The target is a NIPSNAP domain-containing protein from Burkholderiaceae.

Target sequence: MIIELRTYKLKVGALEQYVRLYREHGYALQSRALGEPLGWYTVDGGILSTVISLWRYDSHEDRAQKRANLAANQDWQAYLREVSPLFEAMNNQFLVPIQLGAEART

Starting nanobody, numbered sequentially along the chain: QLQLVESGGGLVQAGGSLRLSCTASGSFWEMGWFRQGPGKEREFVAYIRSSGGRTYYADSVKGRFTISRDNAKNTLYLQMNSLKSEDTAVYYCAAEPFTLPGQFVWGKGTRVTVSS

Folding the sequences together gives this model.
Amino acid sequence: MIIELRTYKLKVGALEQYVRLYREHGYALQSRALGEPLGWYTVDGGILSTVISLWRYDSHEDRAQKRANLAANQDWQAYLREVSPLFEAMNNQFLVPIQLGAEART
Amino acid sequence: QLQLVESGGGLVQAGGSLRLSCTASGSFWEMGWFRQGPGKEREFVAYIRSSGGRTYYADSVKGRFTISRDNAKNTLYLQMNSLKSEDTAVYYCAAEPFTLPGQFVWGKGTRVTVSS
Repeated sequence: MIIELRTYKLKVGALEQYVRLYREHGYALQSRALGEPLGWYTVDGGILSTVISLWRYDSHEDRAQKRANLAANQDWQAYLREVSPLFEAMNNQFLVPIQLGAEART
Repeated sequence: QLQLVESGGGLVQAGGSLRLSCTASGSFWEMGWFRQGPGKEREFVAYIRSSGGRTYYADSVKGRFTISRDNAKNTLYLQMNSLKSEDTAVYYCAAEPFTLPGQFVWGKGTRVTVSS
């Protein structure tokens, strides 16, 4: 299992528009292809105009395949054309969980 | 604008080797290879991060294929050894550009045929 942390820096003034477009046109498509994200956040203190998302995959192979399948979706490509001008920069990190308490269920 | 051009495909006997190349016309943070065999879905082969050089492989190619990147030439390589008939496919280079987050750029593909 791997976790991907994605950080998107939006252009000044573009955060609200990005969130609206994602909510209305991106979230359902992306979640169907990748599974539901572990979380989506804006930064309240620190580097402002920033969105952070967390994604869980079974492996790097699983991630690569799911992302390629999403990229082939034409509605997703249309969404990307709407939001791509709003981005200033992006970064990602791959994380491996540290097991601190093994539970069968919570 | 942002383009990927593959080369190095061809006919090779089982057990043989081939090296694929992919030249990019822009900056990408992740680059990799996918392949599509006859009648099959496009499947992941390998990718490499632009920073740190960390590599990742599909289980079906581990130990046989090696991905590498020459950042100075903006070129991605796939060294394929111990080729099997099931490796027959069109191989596609893919990348995520720094300036278009969440978007994949695909090459046109290069055909690899492994004969017995």

Every structure and outcome here is a computed prediction, and none has been confirmed by experiment.

Do the replacements Trp29Val, Arg49Gln, Gly52Asp and Thr99Leu hurt or help the nanobody's binding to the target?

Prediction: They help. Val29 keeps the tryptophan's contact with target Met90 but gives up Asn91 and Asn92. Gln49, like the arginine, hydrogen-bonds to target Asn92 and rests on Phe94, though the bond to the Asn92 backbone goes. Leu99 grazes target Ser84, Phe87 and Glu88, where threonine had no steady contact, and binder position 52 stays out of the interface. These contacts do not clearly explain the gain. All four replacements are carried forward as the running best.

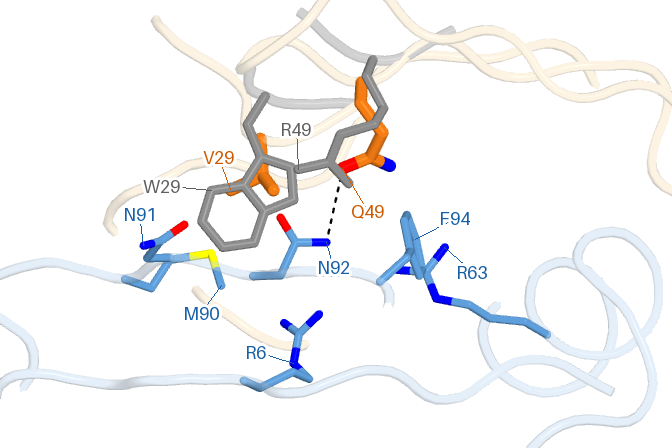
Arg49Gln and Trp29Val near target Met90, Asn91, Asn92 and Phe94, with old side chains in gray, new ones in orange and target residues in blue. Only one of the repeated predictions is pictured each time, with dashes for its possible hydrogen bonds; the description keeps to bonds found in a majority of the models.

Is binding lost when Leu100Thr and Gln103Gly are added?

Prediction: No, it is gained. Leu100 lay against target Ser84, whereas Thr100 lies against Leu80. Gly103 gives up the glutamine's hydrogen bond to target Gln77 and most of its contact with Leu80, while binder Leu99 settles onto target Glu88. Smaller residues may let this binder loop sit more comfortably against the target helix, though neither replacement is tested alone. This mutant becomes the running best.

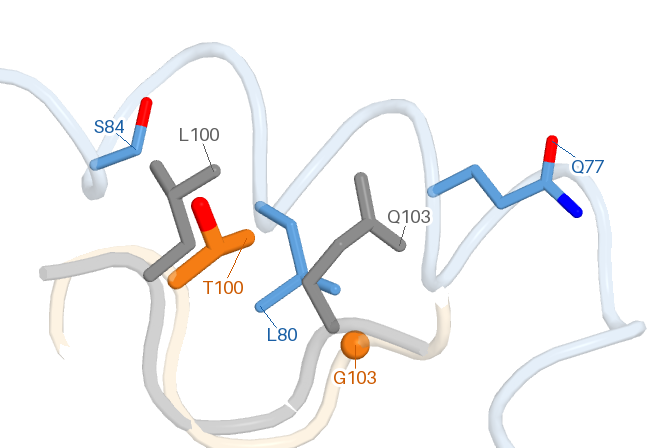
Leu100Thr and Gln103Gly beside target Gln77, Leu80 and Ser84.

Is the mutant with Glu30His, Tyr56Glu, Phe98Val and Pro101Asn an improvement on the running best?

Prediction: No, it is a long step backward, and no reliable bound structure emerges. In the running best, Glu30 forms a salt bridge with target Arg63, Tyr56 covers target His60 and Phe94, and Phe98 meets target Met90. Pro101 nestles among target Tyr8, Phe87 and Met90. Disturbing a charge pair and so much nonpolar packing could explain the decline, but the blame cannot be apportioned.

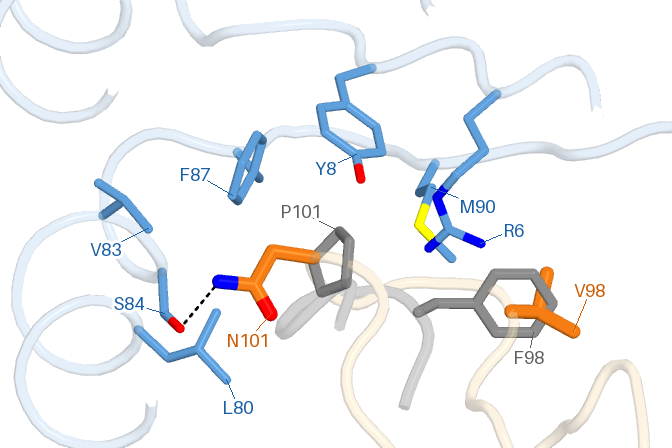
Pro101Asn and Phe98Val with target residues including Tyr8, Phe87 and Met90.

How would Glu30Tyr and Glu96Leu change the interaction with the target?

Prediction: They would weaken it greatly, leaving the binder with no convincing placement. Binder Glu30 pairs with target Arg63, and binder Glu96 with target Arg6 and Arg67. Neither tyrosine nor leucine carries a negative charge, so this cluster of arginines probably needs at least one of its acidic partners. Both glutamates stay.

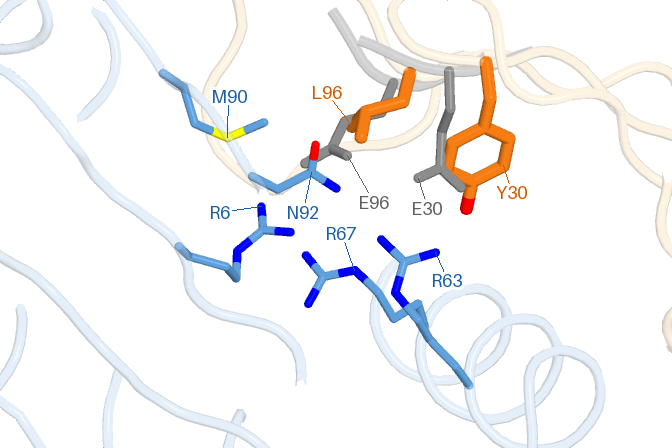
Glu30Tyr and Glu96Leu with target Arg6, Arg63 and Arg67.

Would Tyr56Val and Gly102Arg tighten or loosen the grip on the target?

Prediction: They would loosen it considerably. Val56 still reaches target His60 but loses the tyrosine's contact with Phe94. The backbone of Gly102 hydrogen-bonds to target Trp76, whereas Arg102 lacks that bond and only brushes target Gln77. Binder Asp59, Leu99 and Thr100 also lose contacts. Glycine may permit a close approach that a long side chain disrupts, although the missing ring at binder position 56 could matter as much.

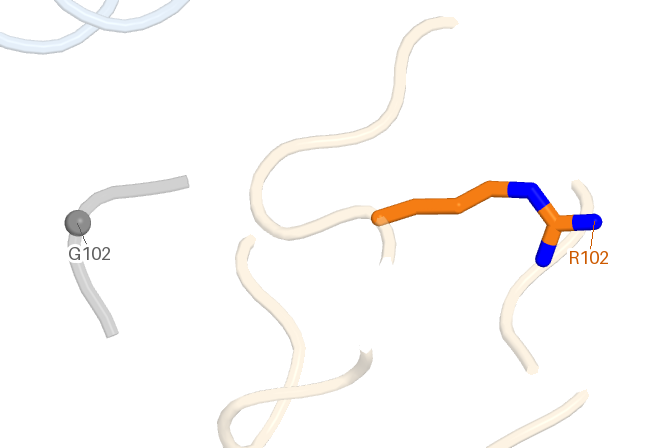
Gly102Arg, with the old binder laid onto the new pose and no target residue near enough to be drawn.

Do Val29Leu, Phe98Leu, Leu99Thr and Phe104Leu hurt or help binding?

Prediction: Neither, so the running best stands. Leu29 extends the valine's contact with target Met90 to Asn91 and Asn92, while Leu98 only skims the Met90 that phenylalanine rested on. Thr99 lets go of target Phe87 and Glu88, and Leu104 keeps target Ala68 and Ala71 but loses Arg67. Either these positions are tolerant, or gains and losses cancel.

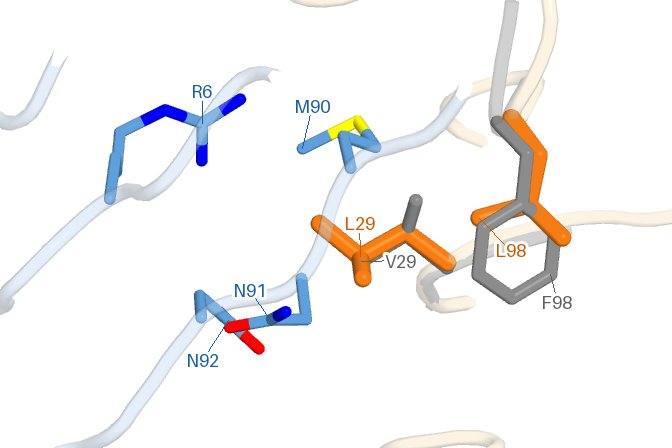
Val29Leu and Phe98Leu near target Arg6, Met90, Asn91 and Asn92.

Is binding lost with Tyr47Trp, Tyr56Trp, Phe98Tyr and Leu99Asp?

Prediction: Yes, binding declines. Tyr47 hydrogen-bonds to target His60 and Arg63 and lies against His60 and Ala64, but the bulkier Trp47 merely grazes target Arg63 and Arg67. Asp99 loses the leucine's packing against target Phe87 and Glu88, and brings a like charge near the latter. Trp56 and Tyr98 keep their predecessors' contacts, and Trp56 adds a hydrogen bond to target His60. Binder positions 47 and 99 are therefore the likelier causes.

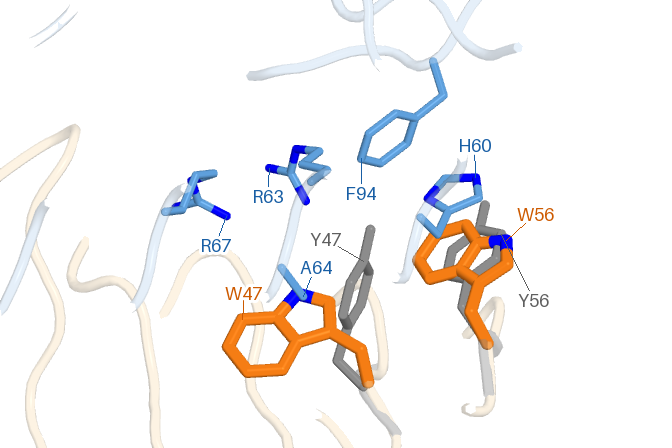
Tyr47Trp and Tyr56Trp with target His60, Arg63, Ala64, Arg67 and Phe94.

Does the mutant with Gln49Tyr, Glu96Gln, Pro101His and Gly102Met improve on the running best?

Prediction: No, it falls far behind, and the binder shifts on the target. Neutral Gln96 hydrogen-bonds to target Arg67 but cannot reproduce the glutamate's salt bridges. His101 leaves the proline's nonpolar patch for target Ser84, and Met102 trades the backbone bond to target Trp76 for contact with Leu80. Tyr49 bonds to target His60 in place of Asn92. The new contacts appear to be poor compensation for the old.

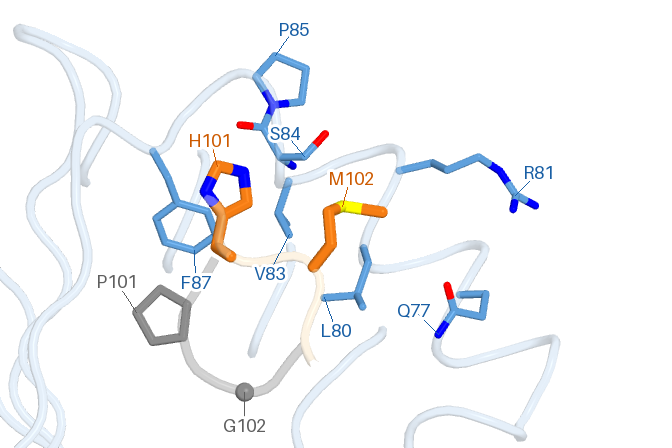
Gly102Met and Pro101His near target Leu80, Ser84 and Phe87, with the old binder laid onto the new pose.

How would Phe98Leu and Pro101Ala change the interaction?

Prediction: They would weaken it sharply, which the contacts hardly explain. Ala101 touches the same target residues as proline, Leu98 swaps packing on target Met90 for a backbone hydrogen bond with it, and binder Thr100 moves from target Leu80 to Ser84. Since Phe98Leu also appears in an earlier mutant that holds level, suspicion falls on Pro101Ala. Proline's ring restricts the backbone and may hold the loop in shape as alanine cannot.

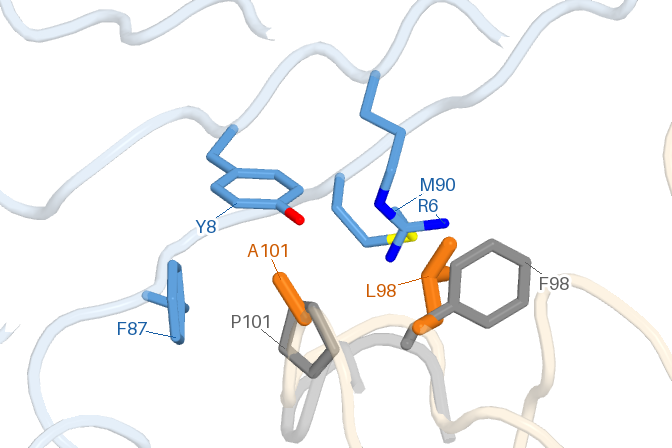
Pro101Ala and Phe98Leu with target Arg6, Tyr8, Phe87 and Met90.

Would Thr100Val and Phe104Leu tighten or loosen the grip?

Prediction: Neither, most likely. Valine is shaped much like threonine and keeps its contact with target Leu80, suggesting that the hydroxyl is dispensable. Leu104 again covers target Ala68 and Ala71 without Arg67. The backbone hydrogen bonds linking binder Phe44 to target Gln65 and binder Asp59 to target Glu61 disappear at no evident net cost. The running best is unchanged.

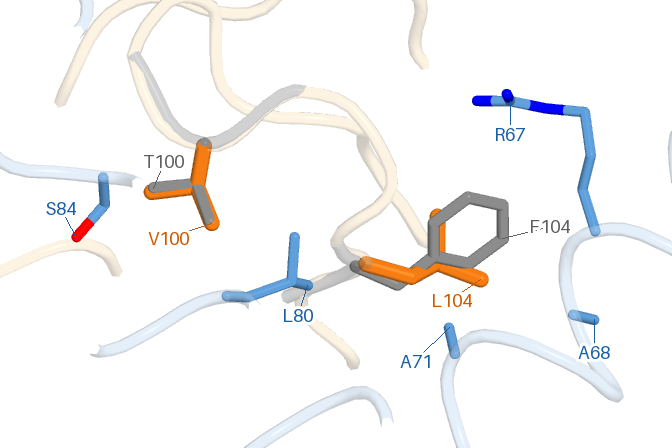
Phe104Leu and Thr100Val beside target Arg67, Ala68, Ala71, Leu80 and Ser84.

Do Tyr56His and Gly102Trp hurt or help binding?

Prediction: They hurt it badly. Trp102 presses against target Arg6, Tyr8, Leu34, Trp55, Arg67 and Trp76 and hydrogen-bonds to Tyr8, yet the glycine's backbone bond to Trp76 is gone. Binder Gln49, Phe98 and Leu99 lose contacts with target Asn92, Met90 and Glu88, respectively. His56 bonds to target His60 but no longer reaches Phe94. A large side chain can apparently collect contacts of its own while the surrounding interface suffers.

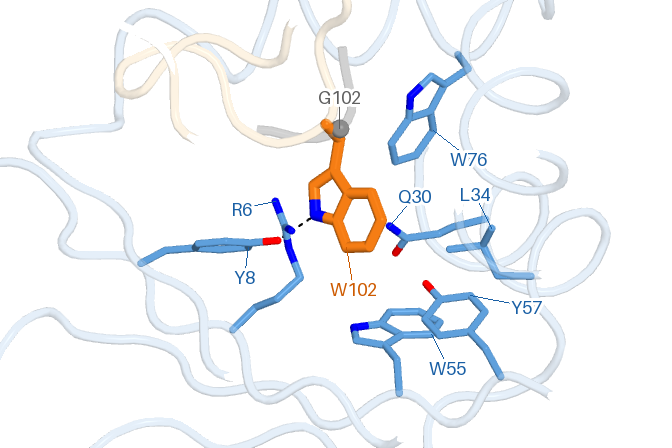
Gly102Trp among target residues including Arg6, Tyr8, Leu34, Trp55 and Trp76.

Is binding lost with Gln49Thr, Leu99Tyr, Gly102Leu and Gly103Met?

Prediction: Yes, it declines. The shorter Thr49 loses the hydrogen bond to target Asn92, and Tyr99 only skims the surface where leucine sat. Leu102 touches target Arg6 and Trp76 without the glycine's backbone bond, and Met103 rests on target Leu80, which binder Thr100 leaves. Binder Tyr56 and Phe98 lose packing too. Added bulk may again be displacing the loop.

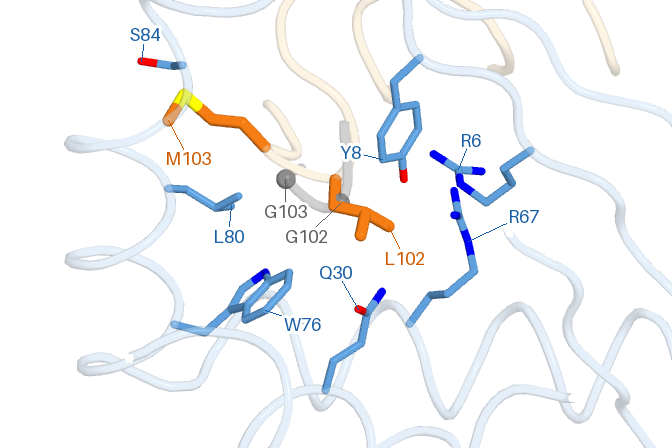
Gly102Leu and Gly103Met with target residues including Arg6, Trp76 and Leu80.

Is the mutant with Tyr47Gly, Glu96Tyr, Phe98Met and Phe104Gly an improvement on the running best?

Prediction: No, it is a major setback, with no dependable model of the complex. The glycines remove the ring that bonds to target His60 and Arg63 and the ring that covers target Arg67, Ala68 and Ala71. Tyr96 removes the charge facing target Arg6 and Arg67, and Met98 alters a partner of target Met90. Several of these losses probably add up.

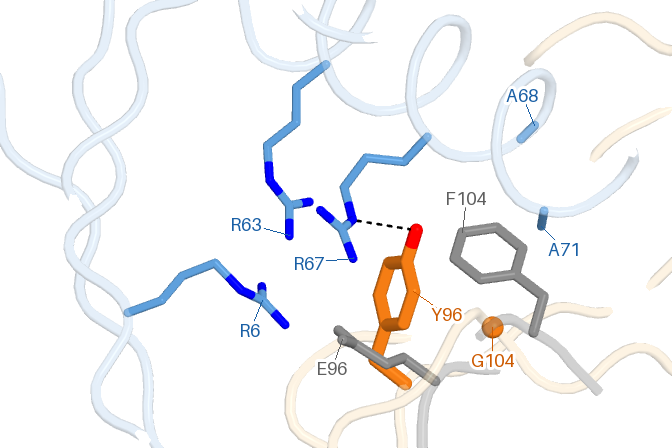
Glu96Tyr and Phe104Gly with target Arg6, Arg63, Arg67, Ala68 and Ala71.

How would Tyr56His and Leu99Pro change the interaction?

Prediction: They would weaken it substantially. His56 again keeps target His60 and loses Phe94, and binder Gln49 again loses its bond to target Asn92. Pro99 retains the leucine's contacts and adds target Ala89, but neighboring Thr100 slides from target Leu80 to Ser84. The cause could be the smaller ring at binder position 56, a loop reshaped by proline, or both.

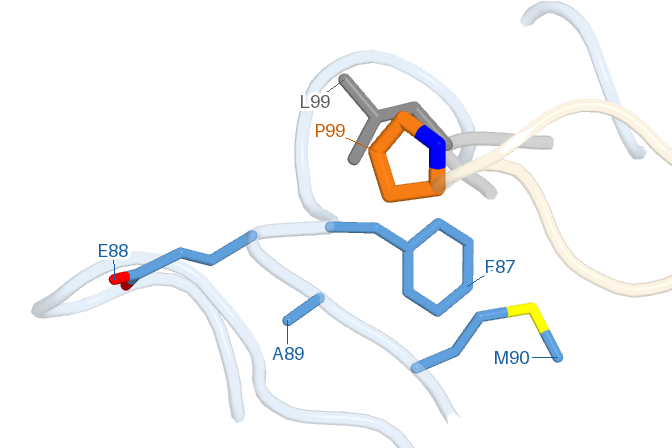
Leu99Pro beside target Phe87, Glu88, Ala89 and Met90.

Would Gly103Ala and Phe104Leu tighten or loosen the grip?

Prediction: Probably neither, and the running best is kept. Like glycine, Ala103 only brushes target Leu80, adding a light touch on Ala71. Leu104 once more holds target Ala68 and Ala71 while releasing Arg67. A medium-sized nonpolar side chain seems sufficient to cover these helix alanines.

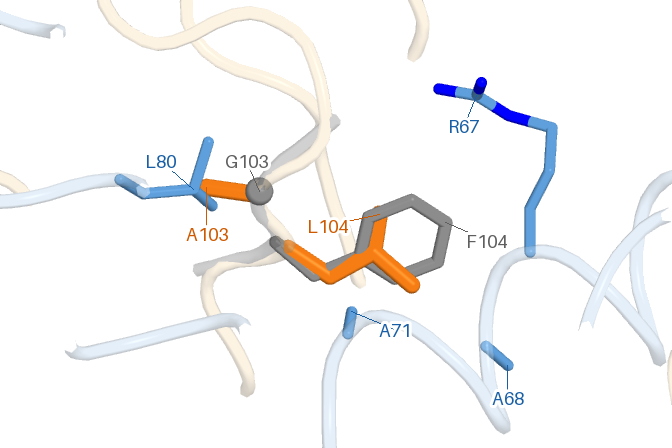
Phe104Leu and Gly103Ala near target Arg67, Ala68, Ala71 and Leu80.

Do Pro101Asn and Gly103Asn hurt or help binding?

Prediction: They hurt it severely. Asn101 stays against target Tyr8 and gains a backbone hydrogen bond there, but loses the proline's contacts with Phe87 and Met90. Asn103 makes fuller contact with target Leu80 than glycine does. A polar, more flexible residue at binder position 101 probably suits the nonpolar patch poorly, in keeping with the steep decline of every mutant lacking this proline.

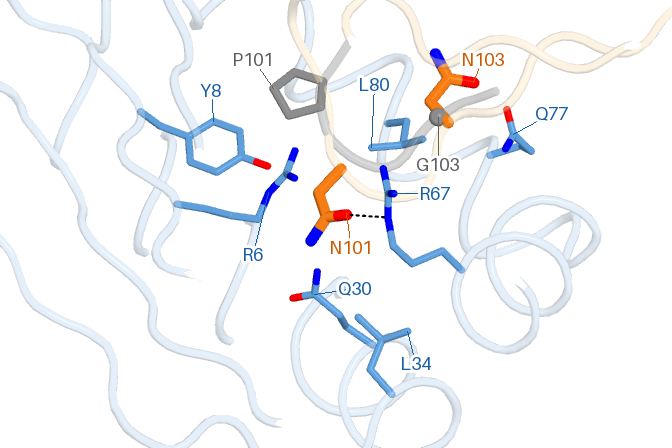
Pro101Asn and Gly103Asn with target residues including Arg6, Tyr8, Gln77 and Leu80.

The best design overall is the second mutant, which carries Trp29Val, Arg49Gln, Gly52Asp, Thr99Leu, Leu100Thr and Gln103Gly. It is predicted to bind far better than the starting nanobody, and its interface is modelled with confidence.

Final sequence: QLQLVESGGGLVQAGGSLRLSCTASGSFVEMGWFRQGPGKEREFVAYIQSSDGRTYYADSVKGRFTISRDNAKNTLYLQMNSLKSEDTAVYYCAAEPFLTPGGFVWGKGTRVTVSS

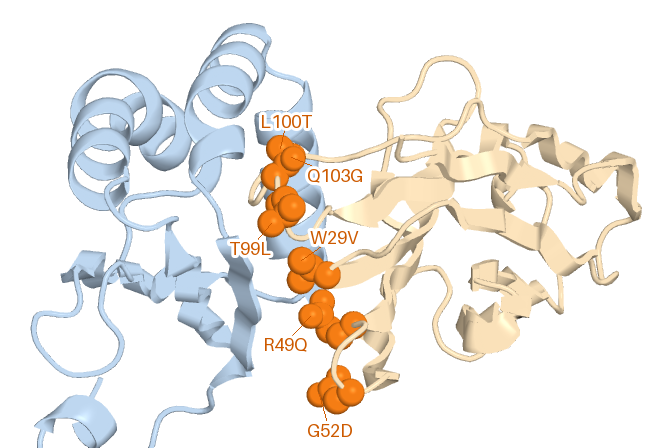
The whole final complex, with the target in pale blue, the binder in pale orange and side chains that differ from the start as orange spheres.

What, then, does this target want from a binder? The predictions favor acidic side chains opposite its arginines, with binder Glu30 facing target Arg63 and binder Glu96 facing target Arg6 and Arg67. They favor a rigid Pro101 against target Tyr8, Phe87 and Met90, followed by Gly102, whose backbone bonds to target Trp76. They also favor Tyr47 bonding to target His60 and Arg63, Tyr56 spanning target His60 and Phe94, and Gln49 reaching target Asn92. Because the replacements always come in groups, each of these preferences is an inference.

There appears to be room in the binder for valine or leucine at 29, threonine or valine at 100, glycine or alanine at 103, and phenylalanine or leucine at 104. The predictions argue against neutralizing the glutamates, shrinking the tyrosines, replacing Pro101 or putting bulk at 102, even when the new side chain makes contacts of its own.